Tuning a helical minibinder against calglandulin

The target, calglandulin: MAHRFTPEQLVEYKEAFSLFDKDGDGAVTTAELGIVLRSLGHNPTEVQLQAIVQDVDANHSGKVDFNEFLVLVAKNTKSYEEEEEEIREAFRVFDKNGNGYITVGELRHVMTNLGEKLTDEEVDQMIKDADLDGDGKVNYEEFVQVMTEK

The starting binder, 71 residues long: SREKAFKRARRRLLRQYLIKIARYMQVEDLYKKNGSGNEALLYLLNKAREEVEKVAEEFKRLFELYAYRNQ

A model of the two together, with the target as the first chain:
Amino acid sequence: MAHRFTPEQLVEYKEAFSLFDKDGDGAVTTAELGIVLRSLGHNPTEVQLQAIVQDVDANHSGKVDFNEFLVLVAKNTKSYEEEEEEIREAFRVFDKNGNGYITVGELRHVMTNLGEKLTDEEVDQMIKDADLDGDGKVNYEEFVQVMTEK
Amino acid sequence: SREKAFKRARRRLLRQYLIKIARYMQVEDLYKKNGSGNEALLYLLNKAREEVEKVAEEFKRLFELYAYRNQ
């Protein structure tokens, strides 16, 4: 399993895993497994996530260490091409007029319009983190490139 | 660095959030075109909304973790 990851990937995975290792004990809770996987660019279905939790929590500890986590990642890796196509499709949905661009204002609007809403400050930070706050317009290739950047 | 790791995690969650929003918008368009009485489309719309809300909650959790570790 570990031989399928480059040293650079292992450093990145450890950094992400450590964000959620609140107690510093080398493990994250099974309840947090979804957010950890999504933080690394994976998108398991709910059925997949339930199966993963049952697999790793056979002794009912409620915790997953880093080595167990790497095994899960290796089994559930989505291809880069699949992730890229999802983002391309998302852009097409946002670009309702087919102009080849979306405005930052339109992005901000869709991000704040649904469900349990993020604050304006949280949305602004996410747009800034993705470097989408440039000239107020984001064309198709810019959006895809920024959103699929490793 | 920790700052870089948080920024990367936020960017990756943003990717998932936008994907889920796009899915919701697609189902919403179908629901509106087929009238508000289509129970199968309403079910799918509610499920798509739940997916958006789940990722939003994960963002809030990530912001909380960032604030905690910077105290």
């Amino acid at each position: 399993m570990a031989h399928r990851f480059t040293p650079e990937q292992l450093v990145e995975y450890k950094e992400a895993f450590s964000l959620f290792d609140k107690d510093g004990d080398g493990a994250v809770t099974t309840a947090e497994l979804g957010i950890v996987l999504r933080s690394l660019g994976h998108n398991p279905t709910e059925v997949q996530l339930q199966a993963i939790v049952q697999d790793v929590d056979a002794n009912h500890s409620g915790k997953v260490d880093f080595n167990e986590f790497l095994v899960l990642v290796a089994k559930n890796t989505k291809s880069y091409e699949e992730e890229e196509e999802e983002i391309r499709e998302a852009f097409r949905v946002f670009d309702k007029n087919g102009n080849g661009y979306i405005t930052v204002g339109e992005l901000r609007h869709v991000m704040t319009n649904l469900g349990e809403k993020l604050t304006d400050e949280e949305v602004d930070q996410m747009i800034k983190d993705a470097d989408l706050d440039g000239d107020g317009k984001v064309n198709y290739e810019e959006f895809v490139q920024v959103m699929t950047e490793k | 660095s920790r700052e870089k790791a948080f920024k990367r995690a936020r960017r990756r969650l943003l990717r998932q959030y936008l994907i889920k929003i796009a899915r919701y918008m697609q189902v919403e368009d179908l629901y509106k075109k087929n009238g508000s009485g289509n129970e199968a489309l309403l079910y799918l719309l509610n499920k798509a909304r739940e997916e958006v809300e789940k990722v939003a909650e994960e963002f809030k959790r990530l912001f909380e973790l960032y604030a905690y570790r910077n105290q």

Two binder helices met a site where nonpolar target residues, including Leu19, Phe94, Leu114 and Met126, lay among charged ones such as Arg38, Glu83 and Asp129. All structures and binding outcomes here were predicted by a model, and none was measured. Every swap was in the binder, the contact partners named belong to the target, and each mutant was made from and compared with the incumbent, the best design so far.

The first mutant had methionine in place of Leu13 in the first helix, with arginine in place of Lys54 and tyrosine in place of Arg61 in the second. Leu13 had touched Arg38, Lys54 had paired with Glu46, and Arg61 had paired with Glu32 near the like-charged Lys22. Predicted binding was about unchanged, and the start remained the incumbent. Met13 added Ser39, Arg54 kept the salt bridge, and Tyr61 reached Phe20 and hydrogen-bonded to Glu32, perhaps offsetting the lost charge pair.

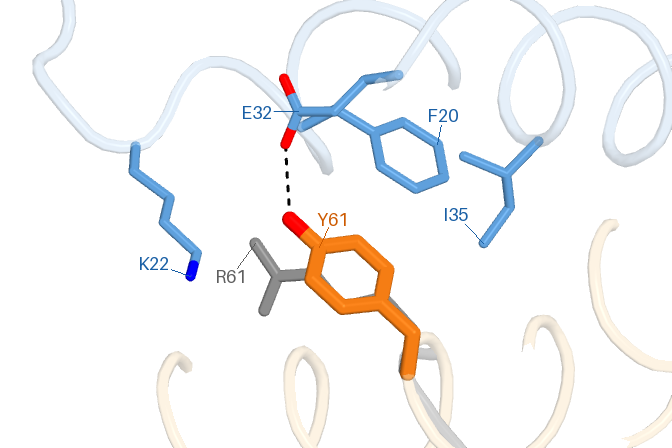
Tyrosine (new, orange) in place of binder Arg61 (old, gray), with target Phe20, Lys22, Glu32 and Ile35 in blue. Throughout, dashed lines are the polar contacts of just the one model drawn; only those that persist from model to model count as bonds in the text.

Next, the second helix received asparagine in place of Glu53, methionine in place of Glu58 and leucine in place of Phe63. Glu53 had grazed Glu116, Glu58 had touched Ile35 and paired with Arg38, and Phe63 had rested on Glu122 and Gln125. The result was a predicted loss. Asn53 had no lasting partner, Leu63 kept only Glu122, and Met58 lay against Ile35 and Arg38. The missing salt bridge was a plausible cause, though no swap was isolated.

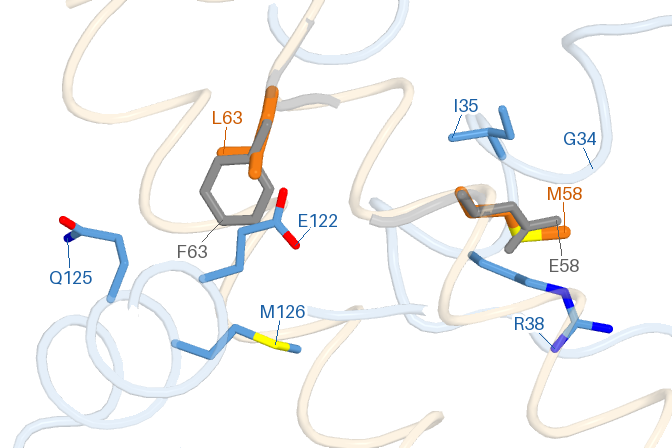
Methionine in place of Glu58 and leucine in place of Phe63, with target Ile35, Arg38, Glu122 and Gln125.

The third mutant carried phenylalanine in place of Tyr17 and tyrosine in place of Arg69, one in each helix. Both old residues had hydrogen-bonded to target backbone, Tyr17 at Met111 and Arg69 at Ser18, Leu19 and Asp21. It came out level in the prediction. Phe17, lacking the hydroxyl, lost its bond but reached Met126, while Tyr69 bonded to Leu19 and leaned on it. Added packing may have balanced the lost hydrogen bonds.

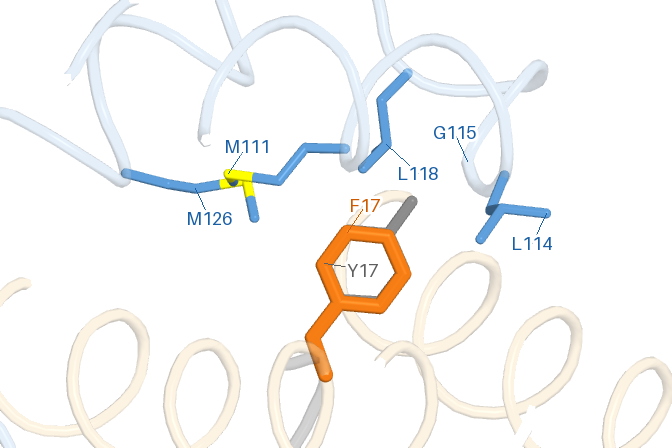
Phenylalanine in place of Tyr17, among target Met111, Leu118 and Met126.

Lysine in place of Ser1 came with glutamine in place of Val52. The terminal serine had brushed Glu15, and the second-helix valine had sat against Leu114. This pair was predicted to weaken binding. Lys1 found no stable contact, and Gln52 still met Leu114, possibly a poor neighbor for a polar amide. Elsewhere, binder Met25 lost touch with target Val110.

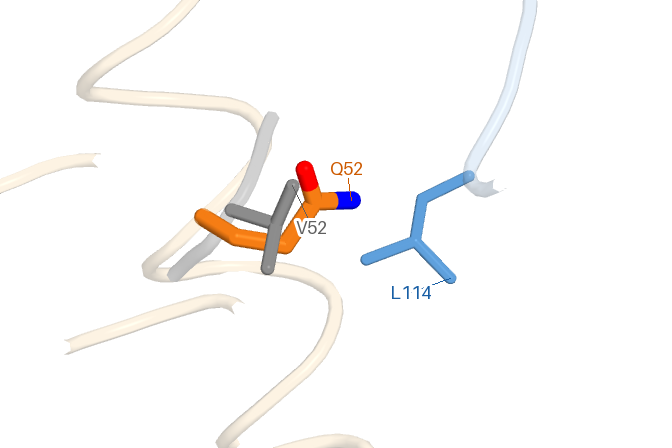
Glutamine in place of Val52, beside target Leu114.

The fifth mutant put lysine in place of both Arg12 and Arg61. Arg12, in the first helix, had paired with target Glu12 and touched Ser39 and Leu40, while Arg61 had engaged Glu32 and Ile35. The prediction hardly moved. Neither lysine held a steady contact, which suggested that these arginines contributed less than their salt bridges implied.

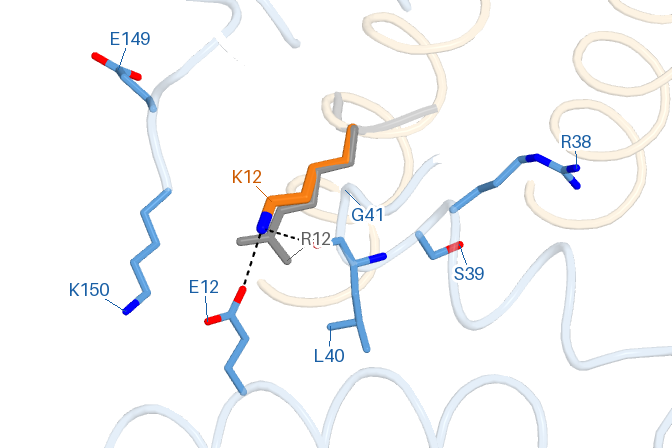
Lysine in place of Arg12, near target Glu12, Ser39 and Leu40.

Farther along the first helix came tyrosine in place of Ala22, serine in place of Tyr24 and valine in place of Met25. Ala22 had nestled against Ala90, Val93 and Phe94, Tyr24 against Leu114, and Met25 against Val93, Phe94 and Val110. The mutant came out behind in the prediction. The bulky Tyr22 met Glu89 instead of Phe94, Ser24 lost contact, and Val25 only skimmed Val93 and Leu114. Together the swaps probably spoiled the fit to this nonpolar patch.

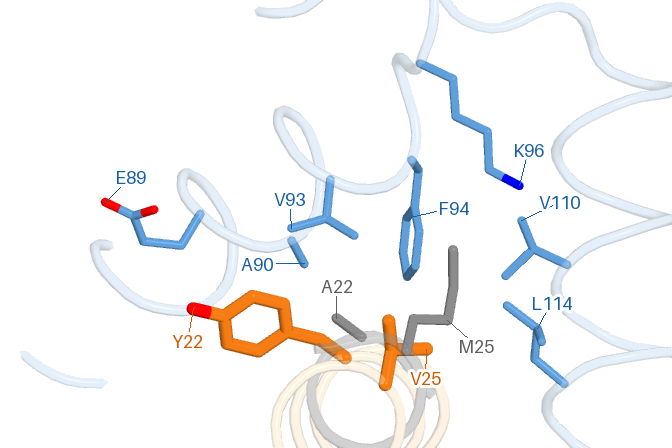
Tyrosine in place of Ala22 and valine in place of Met25, with target Ala90, Val93, Phe94 and Val110.

The seventh mutant removed a ring from each helix, with valine in place of Phe6, which had touched Leu19, and alanine in place of Phe63, the neighbor of Glu122 and Gln125. There was no clear predicted gain or loss. Val6 still reached Leu19, while Ala63 had no regular partner. Both rings seemed dispensable, making position 63 a less likely source of the second mutant's loss.

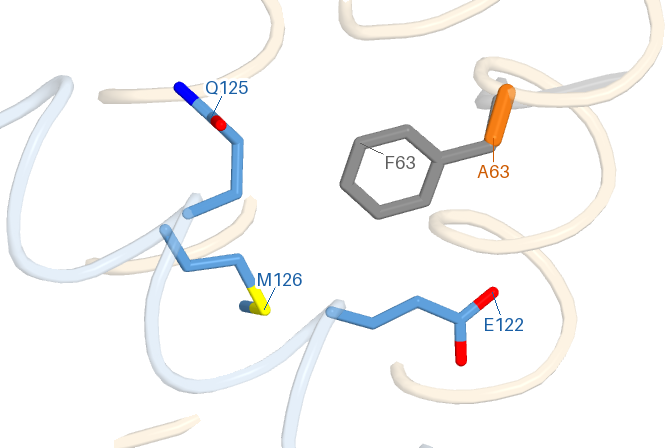
Alanine in place of Phe63, with target Glu122, Gln125 and Met126.

The first helix then took lysine in place of Arg8 and glutamine in place of Ile19. Arg8 had formed salt bridges to Glu12 and Glu15, and Ile19 had lain against Glu86 and Ile87. A predicted loss followed. Lys8 kept only the Glu12 bridge, and Gln19 made just glancing contacts. Either the lost charge pair or the loosened nonpolar packing could have been responsible.

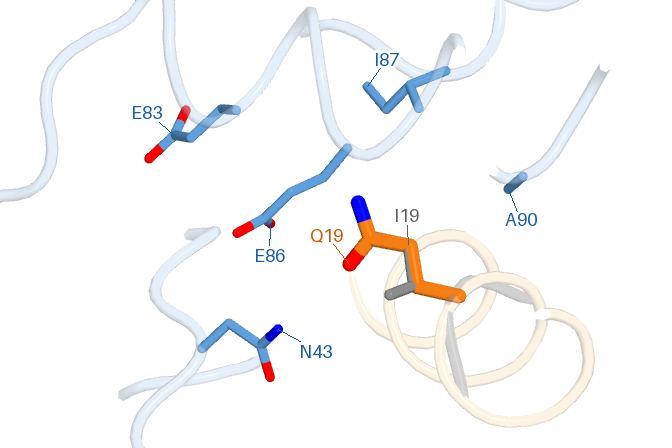
Glutamine in place of Ile19, near target Asn43, Glu83, Glu86 and Ile87.

The ninth mutant combined asparagine in place of Arg12, the partner of target Glu12, with tyrosine in place of Arg49, which had grazed Leu114 from the second helix. It roughly tied with the incumbent in the prediction. Asn12 hydrogen-bonded to the backbone of Ser39 and touched Leu40 and Gly41, and Tyr49 settled on Leu114. The new contacts apparently did about as much as the old.

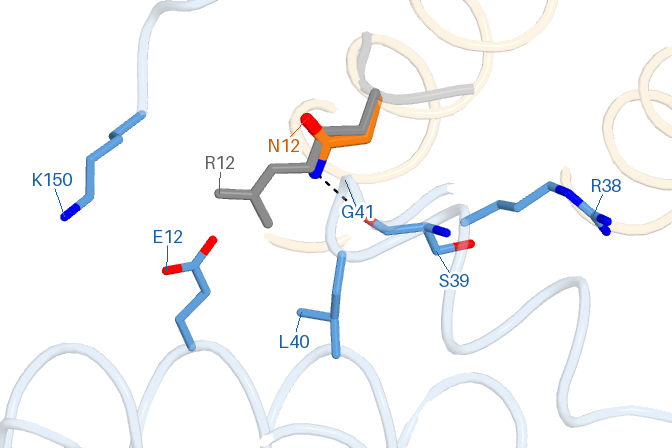
Asparagine in place of Arg12, with target Glu12, Ser39, Leu40 and Gly41.

Glutamine in place of Glu53 and leucine in place of Phe59 both altered the second helix. Glu53 had brushed Glu116, and Phe59 had pressed against Leu118 and Met126. This mutant came out ahead in the prediction and became the incumbent, so both swaps were carried forward. Gln53 lightly touched Leu114, Leu59 kept Met126, and binder Arg11, Leu13 and Arg15 gained packing on target Asp129, Ile35 and Glu83, respectively. The smaller leucine may have let the helices settle, or removing a negative charge near Glu116 may have helped, although asparagine had also removed it in a losing combination.

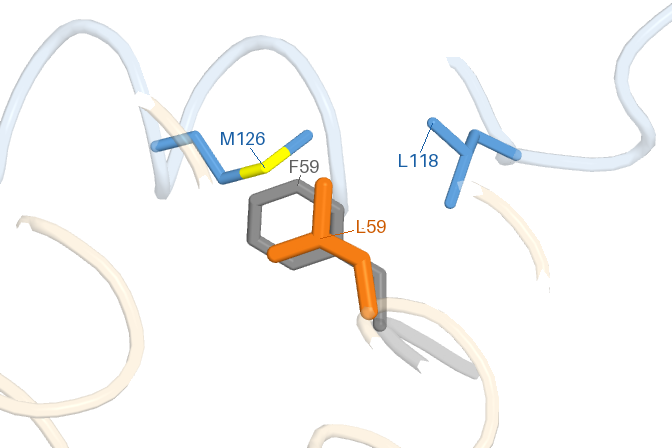
Leucine in place of Phe59, beside target Leu118 and Met126.

The eleventh mutant had lysine in place of Arg12, asparagine in place of Gln16 and aspartate in place of Glu58. Arg12 had paired with Glu12, Gln16 had hydrogen-bonded to Asn43 and Glu83, and Glu58 had paired with Arg38. Predicted binding stayed much the same. Lys12 lost the bridge and sat near the like-charged Lys150, Asn16 bonded to the backbone of Arg38 and His42, and Asp58 still paired with Arg38. The shorter acid seemed sufficient.

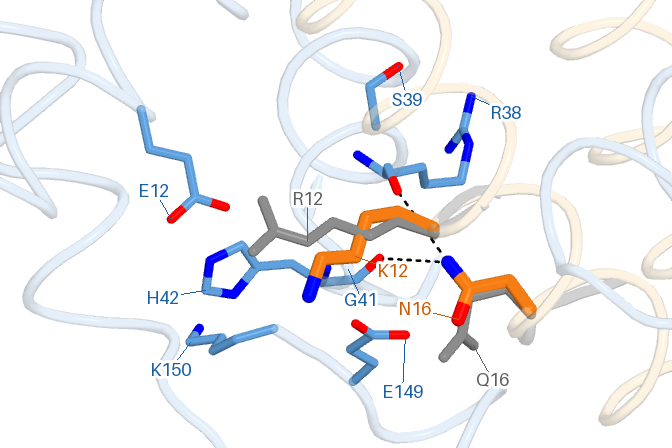
Lysine in place of Arg12 and asparagine in place of Gln16, with target Glu12, Arg38, His42 and Lys150.

Late in the second helix, threonine in place of Leu62 accompanied isoleucine in place of Leu65. Both leucines had touched Phe20, and Leu65 also Lys22. The prediction was essentially a draw. The new residues kept the same partners, so this patch appeared tolerant of changes in branching and of a small polar group.

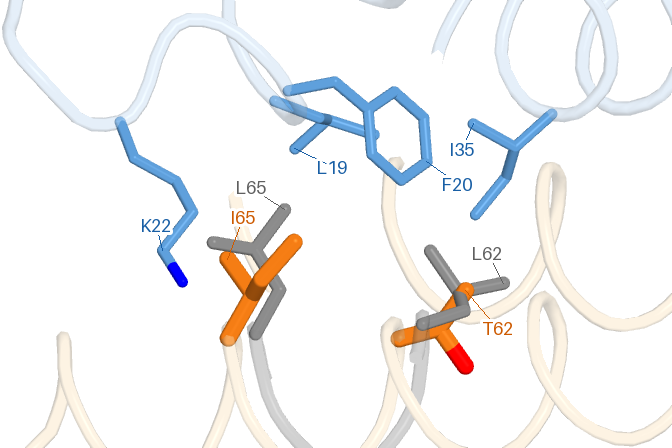
Isoleucine in place of Leu65 and threonine in place of Leu62, near target Phe20 and Lys22.

The thirteenth mutant put tyrosine in place of Arg10 and arginine in place of Glu58. The old residues, one in each helix, had formed salt bridges to Asp129 and Arg38, respectively. The predicted loss was large. Tyr10 hydrogen-bonded to Asp129 and touched Met126, but Arg58 held no contact, and binder Ala5 and Phe6 lost target Leu19. Removing both bridges while setting a positive charge near Arg38 probably did the damage, though each swap's share was unknown.

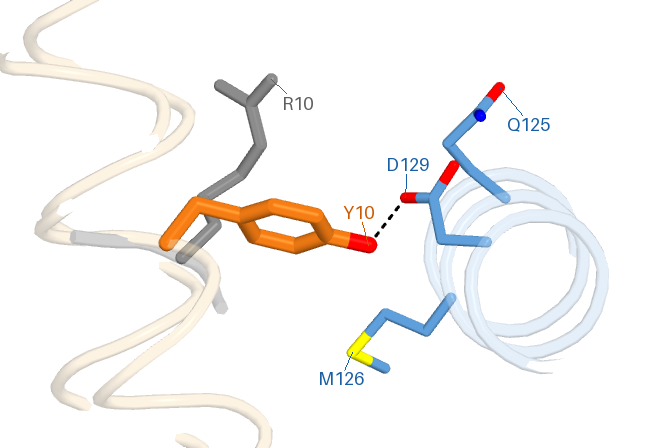
Tyrosine in place of Arg10, with target Gln125, Met126 and Asp129.

Three familiar swaps were then combined: asparagine in place of Arg12, aspartate in place of Glu58 and tyrosine in place of Arg69. The old residues had engaged Glu12, Arg38 and the backbone around Leu19, respectively. Together the swaps were predicted to strengthen binding, and all passed into the new incumbent. Asn12 bonded to the Ser39 backbone, Asp58 kept the Arg38 bridge, and Tyr69 rested on Leu19 while bonding to the backbone there and at Ser18. Each had appeared in a level mutant before, so small benefits may have added up or depended on the other swaps present.

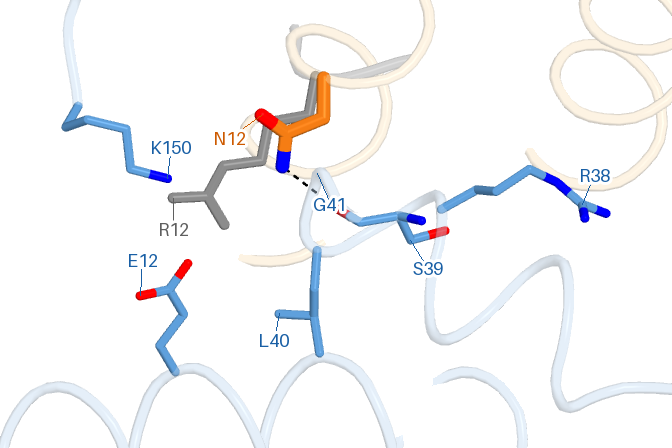
Asparagine in place of Arg12, near target Glu12, Ser39 and Gly41.

The fifteenth mutant had alanine in place of both Lys60 and Glu64 in the second helix. Lys60 had paired with Glu122 and bonded to the Lys117 backbone, while Glu64 had no consistent partner. Binding was predicted to hold about steady. Ala60 only grazed Leu118 and Ala64 stayed clear, so the contacts did not explain why losing the lysine cost so little.

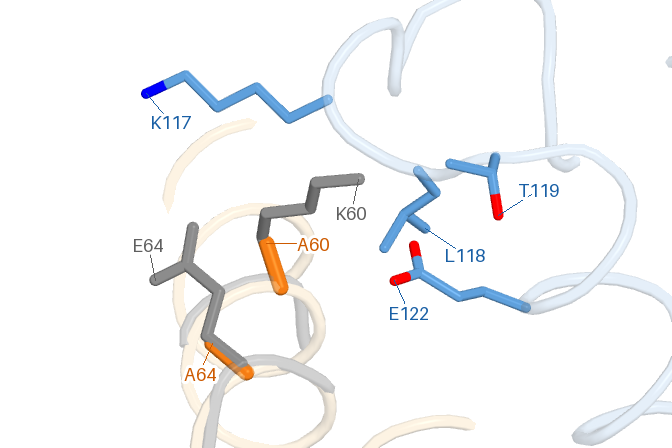
Alanine in place of Lys60 and Glu64, with target Lys117, Leu118 and Glu122.

Methionine in place of Ala9, in the first helix, was paired with glutamine in place of Arg61. Ala9 had touched Ser39, and Arg61 had lain on Ile35 near the like-charged Arg38. The mutant came out neither ahead nor behind in the prediction. Met9 added Ala16 and Gln61 kept Ile35, but binder Ala5 lost target Leu19 and binder Tyr69 its bond to Ser18, perhaps cancelling any benefit.

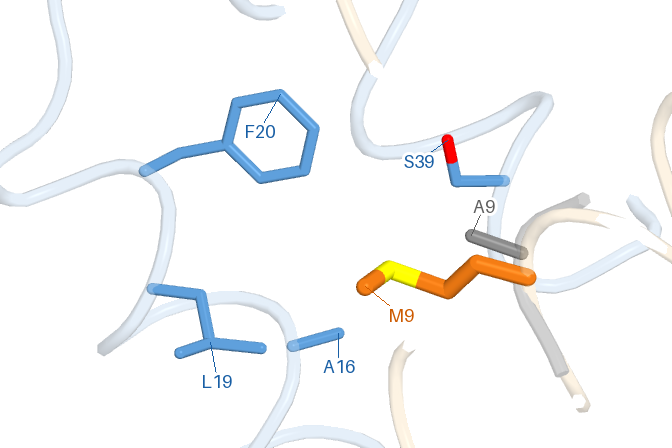
Methionine in place of Ala9, among target Ala16, Leu19, Phe20 and Ser39.

The best design overall was the fourteenth mutant, which differed from the start by Asn12, Gln53, Asp58, Leu59 and Tyr69. It was predicted to bind better than the start, and its interface was modelled with confidence.

Its sequence: SREKAFKRARRNLLRQYLIKIARYMQVEDLYKKNGSGNEALLYLLNKAREEVQKVAEDLKRLFELYAYYNQ

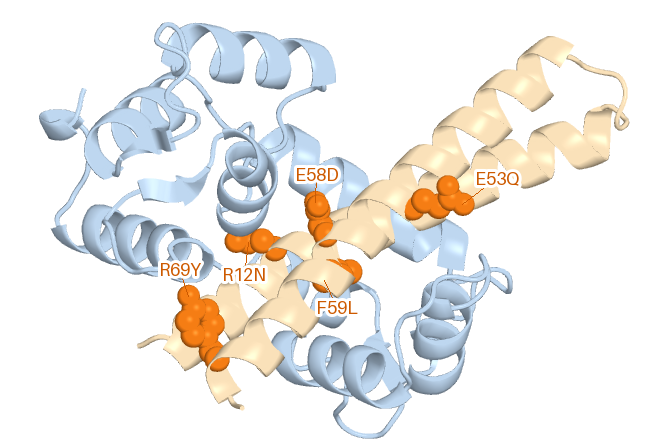
The whole final complex, with the target pale blue, the binder pale orange and side chains that differ from the start as orange spheres.

The predictions favored a nonpolar face on the binder's first helix. Leu14, Leu18 and Ile21, never varied, lay on the target surface around Phe94 and Met111, beside a branched Ile19, a small Ala22, an aromatic Tyr24 and a long Met25. Around this core they favored matched charges, with an acid at binder position 58 facing target Arg38 and binder Arg8 and Arg10 facing target acids. Predicted gains came from leucine at 59 together with glutamine at 53, and from backbone-bonding asparagine at 12 and tyrosine at 69 together with aspartate at 58. Binder positions 6 and 60 through 65 tolerated the swaps in several level mutants. Judging from combined swaps, the things to avoid were polar residues at 19 or 52, bulk at 22 with shortened side chains at 24 and 25, and above all a positive charge at 58 together with the loss of Arg10.